The target is a DUF5678 domain-containing protein from Cyanophyceae.

Target sequence: MSMSEISVEELAGILEKDNQWLADHYDDLIQKYPGKTVAIENGEVVAVGNDYGDVYRPFLKEKRLVMPLVVEVPHPDDRHDGVLLSFR

Starting binder sequence: SPSAAELLARLILTVRELAEKPSKEIAEEAKRALEEFAQAVNSPRSRALVGQIQNLLKDLGIDVDPGDALDALRNFIDRIPAALRNQ

The predicted pose of the binder on its target:
């Protein structure tokens, strides 16, 4: 019962919105959080840490249908323009 | 044709079902969903969606780097039919 409380359409909408937000704000993240790992939810950075596990672990204990987007932010020196957003 | 986000949503929900109800039928469905998603994320614009596979794997107790996420999920799915045959 509880595991199927979200539809494919609802989940896809959340994922698309989060992905679009990341695409729109990726340069801002690099400026603010170079080399960090961040969790993003509803257009906000909701956690910052040094690696994926530190950022993700607190969310593991929450009963969420949709997890925050957890992404590693590169240092400016390691970034190629558009690597995450237009890597073609 | 479905977006990468829609394909990912289908994949996530199917893998969650597979983890709760292991079966060959659901594993085959999960594998098909994974291959469709993997083809859809061959562009850099979809890379952030691959990070959601890390989140999914973490929920399953599997800790991998983003670059290994698709292979790790494929291995998880492929193990289900083999485990069922050994029962």
């Amino acid at each position: 019962m509880s595991m199927s409380e979200i539809s494919v359409e609802e989940l896809a909408g959340i994922l698309e919105k989060d992905n679009q937000w990341l695409a729109d704000h990726y340069d801002d993240l690099i400026q603010k959080y170079p080399g960090k790992t961040v969790a993003i939810e509803n257009g906000e950075v909701v956690a910052v840490g040094n690696d994926y596990g530190d950022v993700y672990r607190p969310f593991l204990k929450e009963k969420r249908l949709v997890m925050p987007l957890v992404v590693e932010v590169p240092h400016p020196d390691d970034r190629h323009d558009g690597v995450l957003l237009s890597f073609r | 044709s479905p977006s990468a986000a829609e394909l990912l949503a289908r994949l996530i929900l199917t893998v969650r079902e597979l983890a709760e109800k292991p079966s060959k039928e659901i594993a085959e469905e999960a594998k098909r969903a994974l291959e469709e998603f993997a083809q859809a994320v061959n562009s850099p614009r979809s890379r952030a969606l691959v990070g959601q596979i890390q989140n999914l794997l973490k929920d399953l107790g599997i800790d991998v780097d983003p670059g290994d996420a698709l292979d790790a999920l494929r291995n998880f799915i492929d193990r289900i039919p083999a485990a069922l045959r050994n029962q």

All structures and effects on binding described here are computed predictions, not laboratory measurements.

What happens when the binder takes leucine in place of Ala9, tyrosine in place of Arg10 and tryptophan in place of Pro44? In helix 1, Ala9 nestles among the target's Val8, Leu11 and Ala12, and Arg10 touches Val8; loop residue Pro44 grazes the target's Gly82 and Val83. The design ranks far lower than the start, which remains the current lead. No reliable binding arrangement emerges, perhaps because the larger side chains crowd the interface.

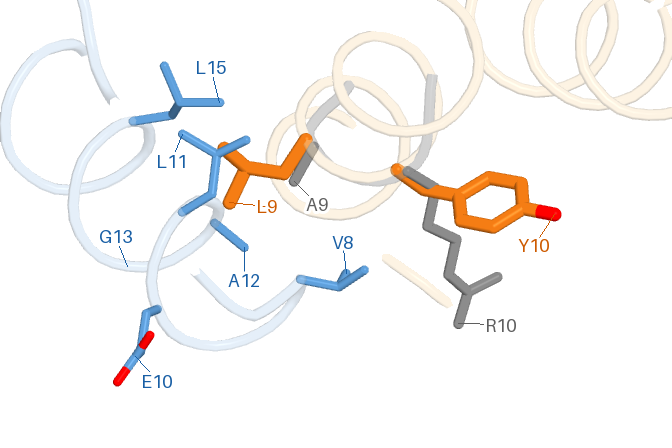
Leucine at 9 and tyrosine at 10, overlaid on the earlier pose near the target's Val8, Leu11 and Ala12, with old side chains gray, new ones orange and target residues blue. These views use one predicted model apiece and draw its polar contacts as dashes; a bond that most other predictions lack is treated as absent in the text.

How does phenylalanine fare in place of both Leu8 and Leu49? Leu8 rests on the target's Leu15, and Leu49, in helix 3, on its Asn19. The modelled interface deteriorates sharply, leaving the binder's position uncertain. Rigid rings may fit poorly where leucines do.

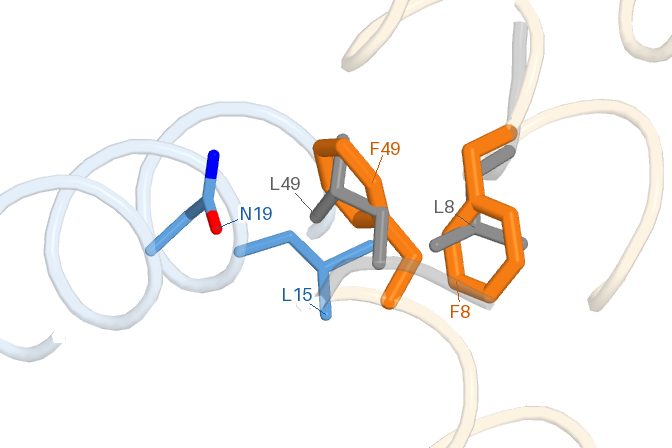
Phenylalanines at 8 and 49, overlaid near the target's Leu15 and Asn19.

What about lysine in place of Ser3, valine in place of Ala9 and tryptophan in place of Arg45? Ala9 is closely packed, while loop residues Ser3 and Arg45 only brush the target's Glu16 and Asn19, respectively. This design scores far below the current lead and has no dependable pose. Even valine may be too large at 9, though the other edits could be responsible.

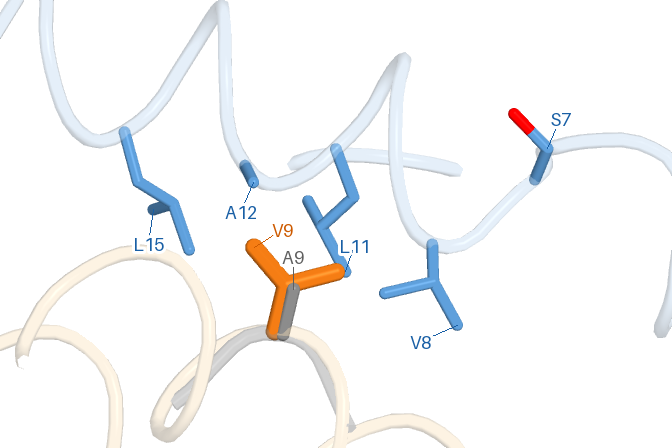
Valine at 9, overlaid near the target's Val8, Leu11 and Ala12.

What follows from aspartate in place of Ala5, leucine in place of Ala9 and lysine in place of Arg47? Ala5 lies against the target's Leu15 and Glu16, Ala9 against its Val8, Leu11 and Ala12, and Arg47 skims its Val83 and Leu84. The combination is predicted to be severely damaging. The binder cannot be placed with confidence; an acid beside Glu16 may add repulsion to crowding at 9.

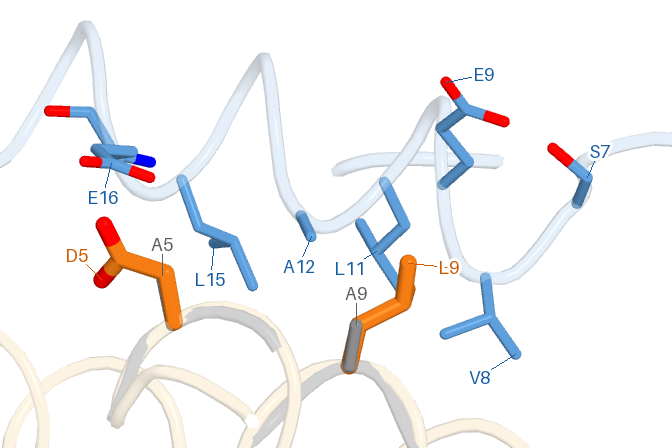
Aspartate at 5 and leucine at 9, overlaid near the target's Ala12, Leu15 and Glu16.

How does helix 3 respond to lysine in place of Arg47, threonine in place of Gln52 and methionine in place of Gln54? Arg47 makes only glancing contact, Gln52 leans on the target's Leu15 and Leu69, and Gln54 on its Tyr52. The design ranks lower. The pose shifts: Lys47 has no lasting contact, Thr52 hardly reaches the leucines, and Met54 still meets Tyr52. Which change matters is unclear.

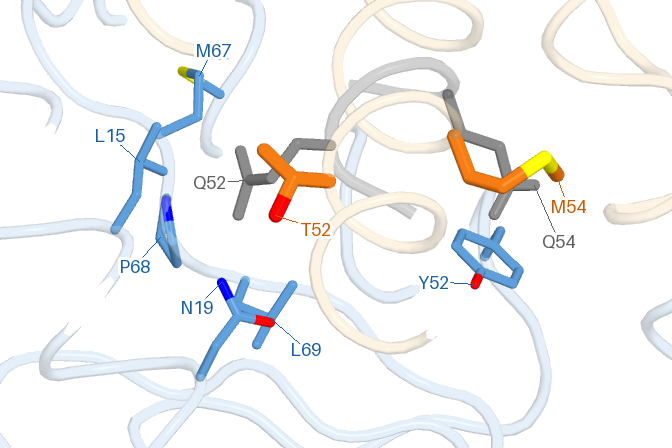
Threonine at 52 and methionine at 54 with the target's Leu15, Tyr52 and Leu69.

What comes of leucine in place of Ala5, tyrosine in place of Leu13 and arginine in place of Pro44? Ala5 adjoins the target's Leu15 and Glu16, Leu13 covers its Val8 and Leu11, and Pro44 lies lightly by its Gly82 and Val83. The result scores far below the current lead, without a credible pose. Added bulk on helix 1 or a looser loop could be the cause.

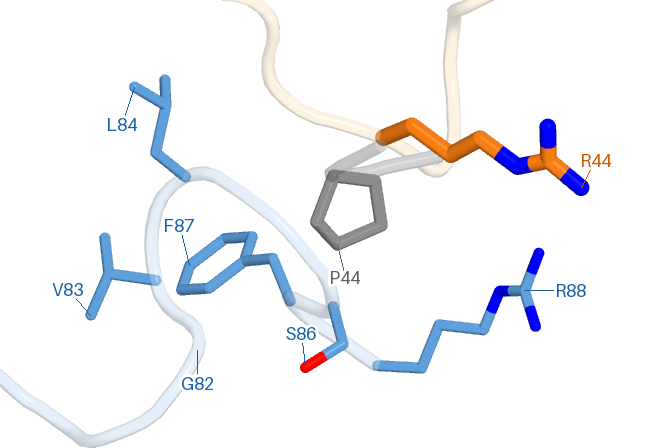
Arginine at 44, overlaid near the target's Gly82, Val83 and Leu84.

What if the binder carries aspartate in place of Ala9, asparagine in place of Leu49 and valine in place of Asn55? Ala9 faces nonpolar target residues, and Leu49 touches the target's Asn19. Asn55 hydrogen-bonds with the target's Tyr52, Tyr56 and Pro68 backbone, and contacts its Met67. The modelled interface deteriorates greatly, and no trustworthy pose remains. Valine cannot make side-chain hydrogen bonds, and burying aspartate is probably costly.

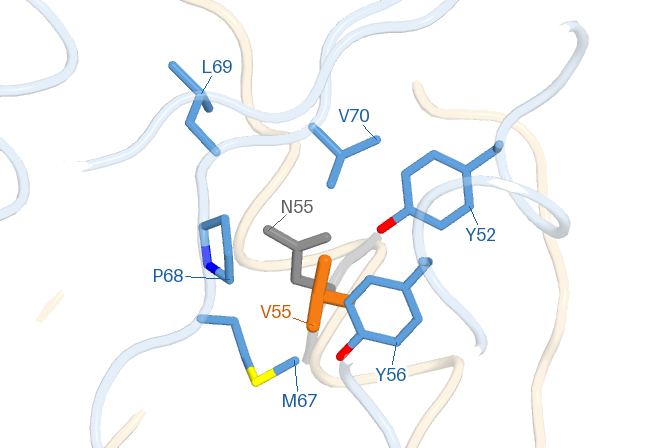
Valine at 55, overlaid near the target's Tyr52, Tyr56, Met67 and Pro68.

Where do phenylalanine in place of Arg10, histidine in place of Leu13 and glutamate in place of Ala48 leave the design? Arg10 and Leu13 share the target's Val8, Leu13 also meets its Leu11, and Ala48 sits against its Leu22. It ranks far lower, with the pose unresolved. Histidine and glutamate plausibly bring too much polarity to these greasy surfaces.

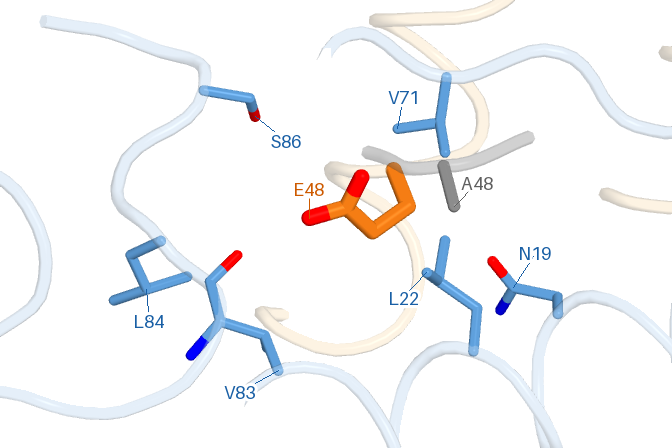
Glutamate at 48 near the target's Asn19 and Leu22.

What is the effect of methionine in place of Ala9 and glutamine in place of Arg16? Ala9 fills the space by the target's Val8, Leu11 and Ala12, and Arg16 hydrogen-bonds to the backbone of its Leu65. The pair is predicted to be very damaging. No convincing pose is found; methionine may not fit, and the shorter glutamine may miss that backbone.

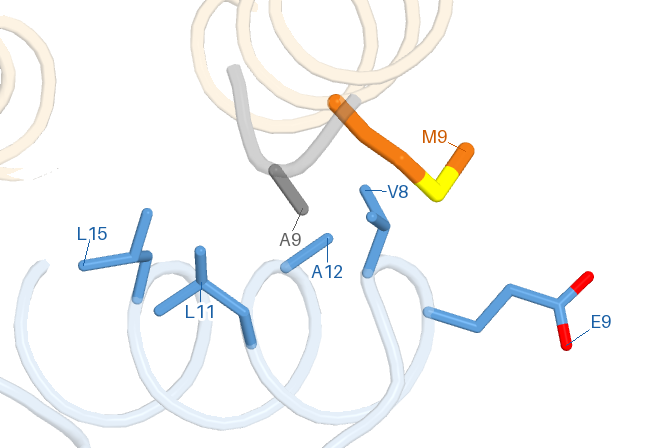
Methionine at 9 near the target's Val8, Leu11 and Ala12.

How do aspartate in place of Asn42 and phenylalanine in place of Lys58 compare? Loop residue Asn42 has no regular target contact, while Lys58, in helix 3, lies along the target's Tyr52 and Tyr56. The design ranks higher and becomes the current lead. Phe58 keeps both tyrosines and adds the target's Gly53, while Asp42 stays clear. A ring likely suits this aromatic surface, although the edits are not tested separately.

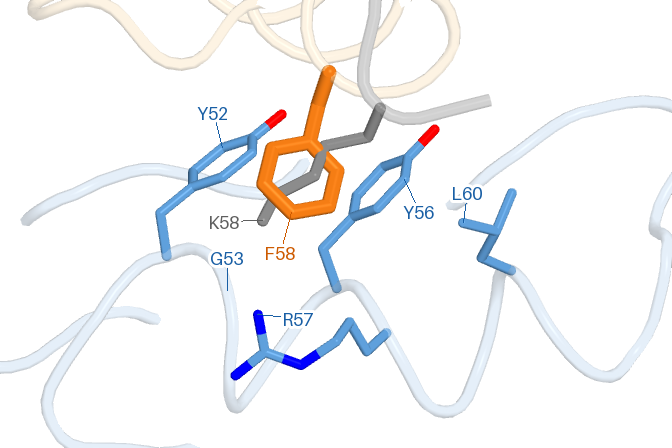
Phenylalanine at 58 with the target's Tyr52, Gly53 and Tyr56.

What happens with asparagine in place of Ser46, glycine in place of Ala48 and arginine in place of Gln54? Ser46 grazes the target's Asn19, Ala48 bonds to Asn19 through its backbone and touches the target's Leu22, and Gln54 rests on its Tyr52. The modelled interface improves greatly, and all three edits enter the current lead. Arg54 keeps Tyr52 and forms a salt bridge with the target's Glu72. Gly48 keeps the backbone bond but loses Leu22, and Asn46 still only brushes Asn19. The binder's Arg45 now pairs with the target's Asp24, Arg47 reaches Leu22, and the Leu49 backbone bonds to Asn19. The new charge pairs may explain much of the gain.

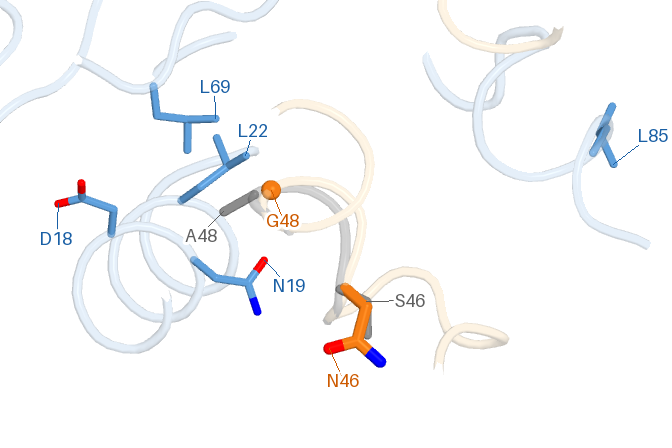
Asparagine at 46 and glycine at 48 with the target's Asn19 and Leu22.

What about valine in place of Lys24, alanine in place of Gln52 and aspartate in place of Asn75? Lys24 in helix 2 and Asn75 in helix 4 have no stable target contacts; Gln52 touches the target's Leu15 and Leu69. This design scores above the current lead and replaces it. Ala52 only skims Leu69, and Val24 and Asp75 remain off the interface. The binder's Asn46 gains a hydrogen bond to the target's Asn19 as Gly48 loses its own, and other packing shifts. These contacts do not clearly explain the gain.

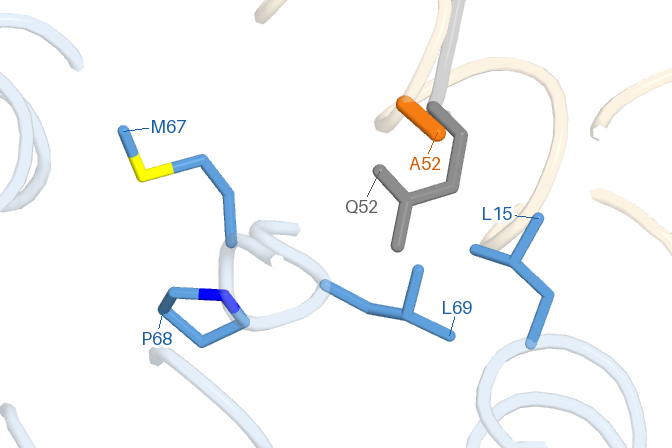
Alanine at 52 near the target's Leu15 and Leu69.

How does the binder fare with leucine in place of Arg54 and tyrosine in place of Arg74? Arg54 engages the target's Tyr52 and Glu72. Arg74, in helix 4, lies against the target's Phe87 and Arg88 and hydrogen-bonds to the latter's backbone. The edits are predicted to be damaging. Both new residues keep the packing, but the salt bridge and the bond to Arg88 vanish, probably outweighing the contacts gained elsewhere.

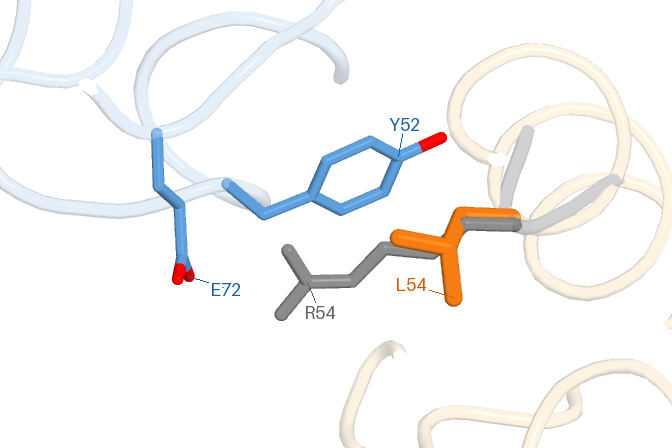
Leucine at 54 with the target's Tyr52 and Glu72.

What follows from isoleucine in place of both Asn46 and Arg54, with alanine in place of Asp71? Asn46 bonds to the target's Asn19 and Arg54 pairs with its Glu72. Asp71, in helix 4, hydrogen-bonds to the target's Ser86 and the backbone of its Phe87 and Arg88. The design ranks far lower. Ile46 touches the target's Val83 instead, Ile54 merely rests on its Tyr52, Ala71 disengages, and the binder's Arg45 loses its salt bridge. Stripping away so much polar bonding is the likely cause.

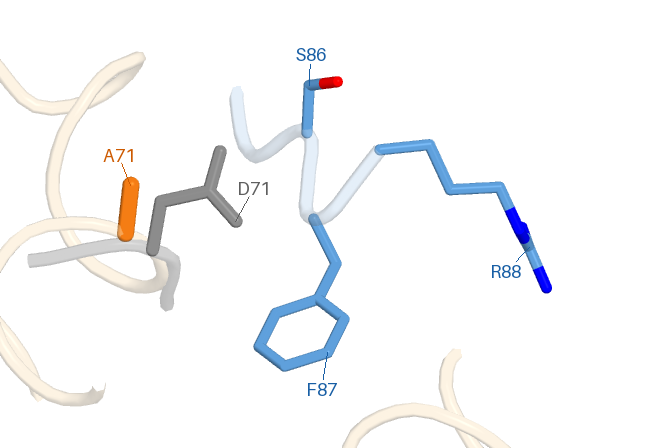
Alanine at 71 near the target's Ser86, Phe87 and Arg88.

What comes of methionine in place of Ala9, phenylalanine in place of Leu13 and lysine in place of Arg45? Ala9 and Leu13 share the target's Val8 and Leu11, with Leu13 also reaching its Ile6. Arg45 contacts the target's Asn19, Ala23 and Asp24. The modelled interface deteriorates sharply. Met9 trades Val8 for the target's Leu15, Phe13 loses Ile6, and Lys45 keeps only a backbone bond to Asn19. The binder's Arg16 and Asn55 lose their bonds to the target's Leu65 and Pro68, suggesting that extra bulk displaces helix 1.

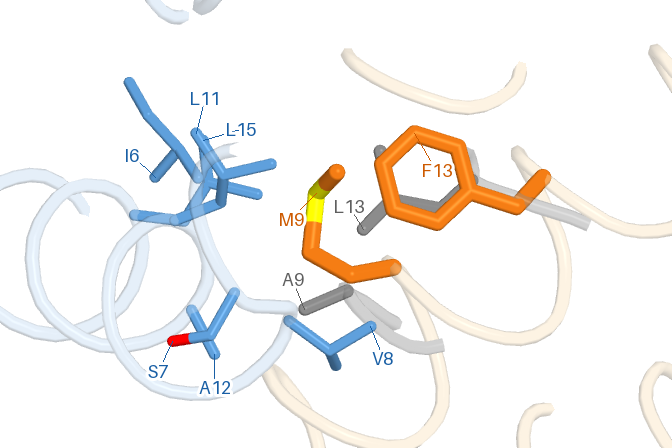
Methionine at 9 and phenylalanine at 13 with the target's Ile6, Val8, Leu11 and Leu15.

What is the effect of threonine in place of Ala9, isoleucine in place of Leu49 and lysine in place of Arg54? Ala9 meets the target's Val8, Leu11 and Ala12, Leu49 its Asn19, and Arg54 its Tyr52 and Glu72. The design scores far below the current lead. Thr9 keeps its neighbours and Lys54 keeps the salt bridge, but Ile49 hardly reaches Asn19. The binder's Ile12, Leu13 and Arg16 all lose contacts, and its Glu6 approaches the target's like-charged Glu9. Even a small enlargement at 9 may unseat the helix.

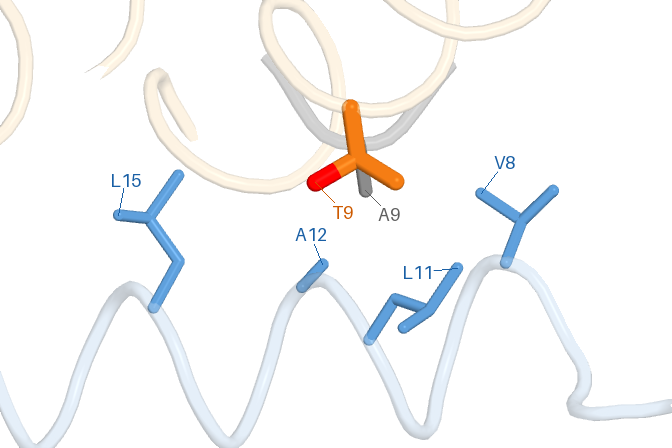
Threonine at 9 with the target's Val8, Leu11 and Ala12.

How do isoleucine in place of Leu13 and leucine in place of Arg54 compare? Leu13 covers the target's Ile6, Val8 and Leu11, while Arg54 engages its Tyr52 and Glu72. The design ranks lower. Ile13 exchanges Ile6 for the target's Ser7, and Leu54 holds Tyr52 but cannot pair with Glu72. The missing salt bridge probably contributes, as in the earlier design with Leu54.

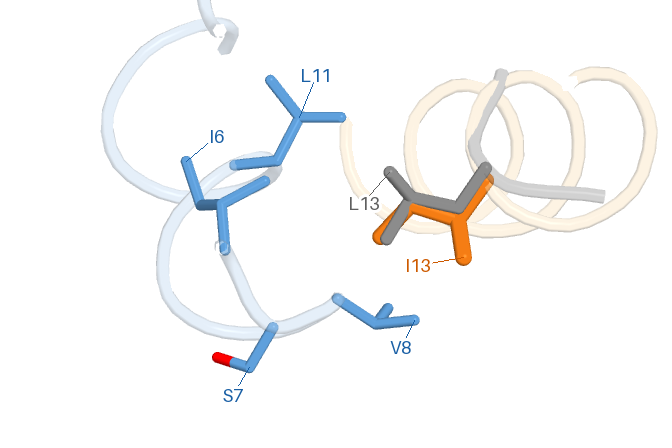
Isoleucine at 13 with the target's Ile6, Ser7, Val8 and Leu11.

The best design overall carries Val24, Asp42, Asn46, Gly48, Ala52, Arg54, Phe58 and Asp75. It ranks far higher than the start, and its interface is predicted with confidence.

Final binder sequence: SPSAAELLARLILTVRELAEKPSVEIAEEAKRALEEFAQAVDSPRNRGLVGAIRNLLFDLGIDVDPGDALDALRDFIDRIPAALRNQ

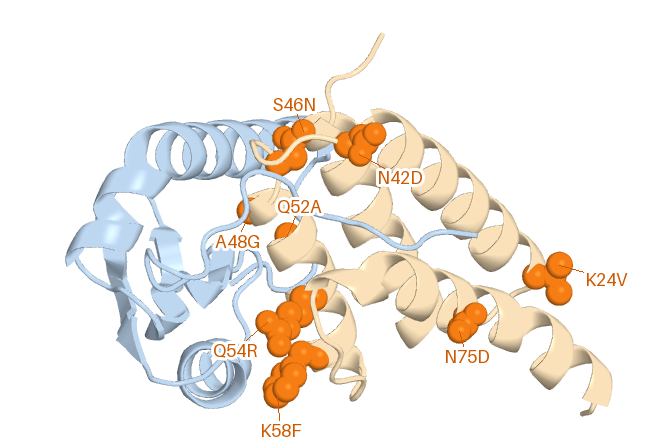
The final complex, with the target pale blue, the binder pale orange and side chains that differ from the start as orange spheres.

Against the target's Val8, Leu11, Ala12 and Leu15, the predictions favor a snug nonpolar helix, with alanine at binder positions 5 and 9, leucine at 8 and 13, and Arg16 reaching the target's Leu65 backbone. Every design that enlarges Ala9 ranks far lower, though each carries other edits too. Around the target's Asn19 and Asp24, they favor Arg45 for charge pairing, Asn46 for hydrogen bonding, Leu49 for packing and a very small residue at 48.

At the target's Tyr52 and Tyr56, the favored set is an aromatic Phe58, hydrogen-bonding Asn55 and Asp59, and Arg54 extending to the target's Glu72. The target's Ser86 to Arg88 tail is met by the binder's polar Asp71 and Arg74, with Leu34, Ala38 and Leu70 against the target's Phe87. The predictions argue against crowding helix 1, putting charges on nonpolar patches, and trading salt bridges or hydrogen bonds for hydrophobic contact alone.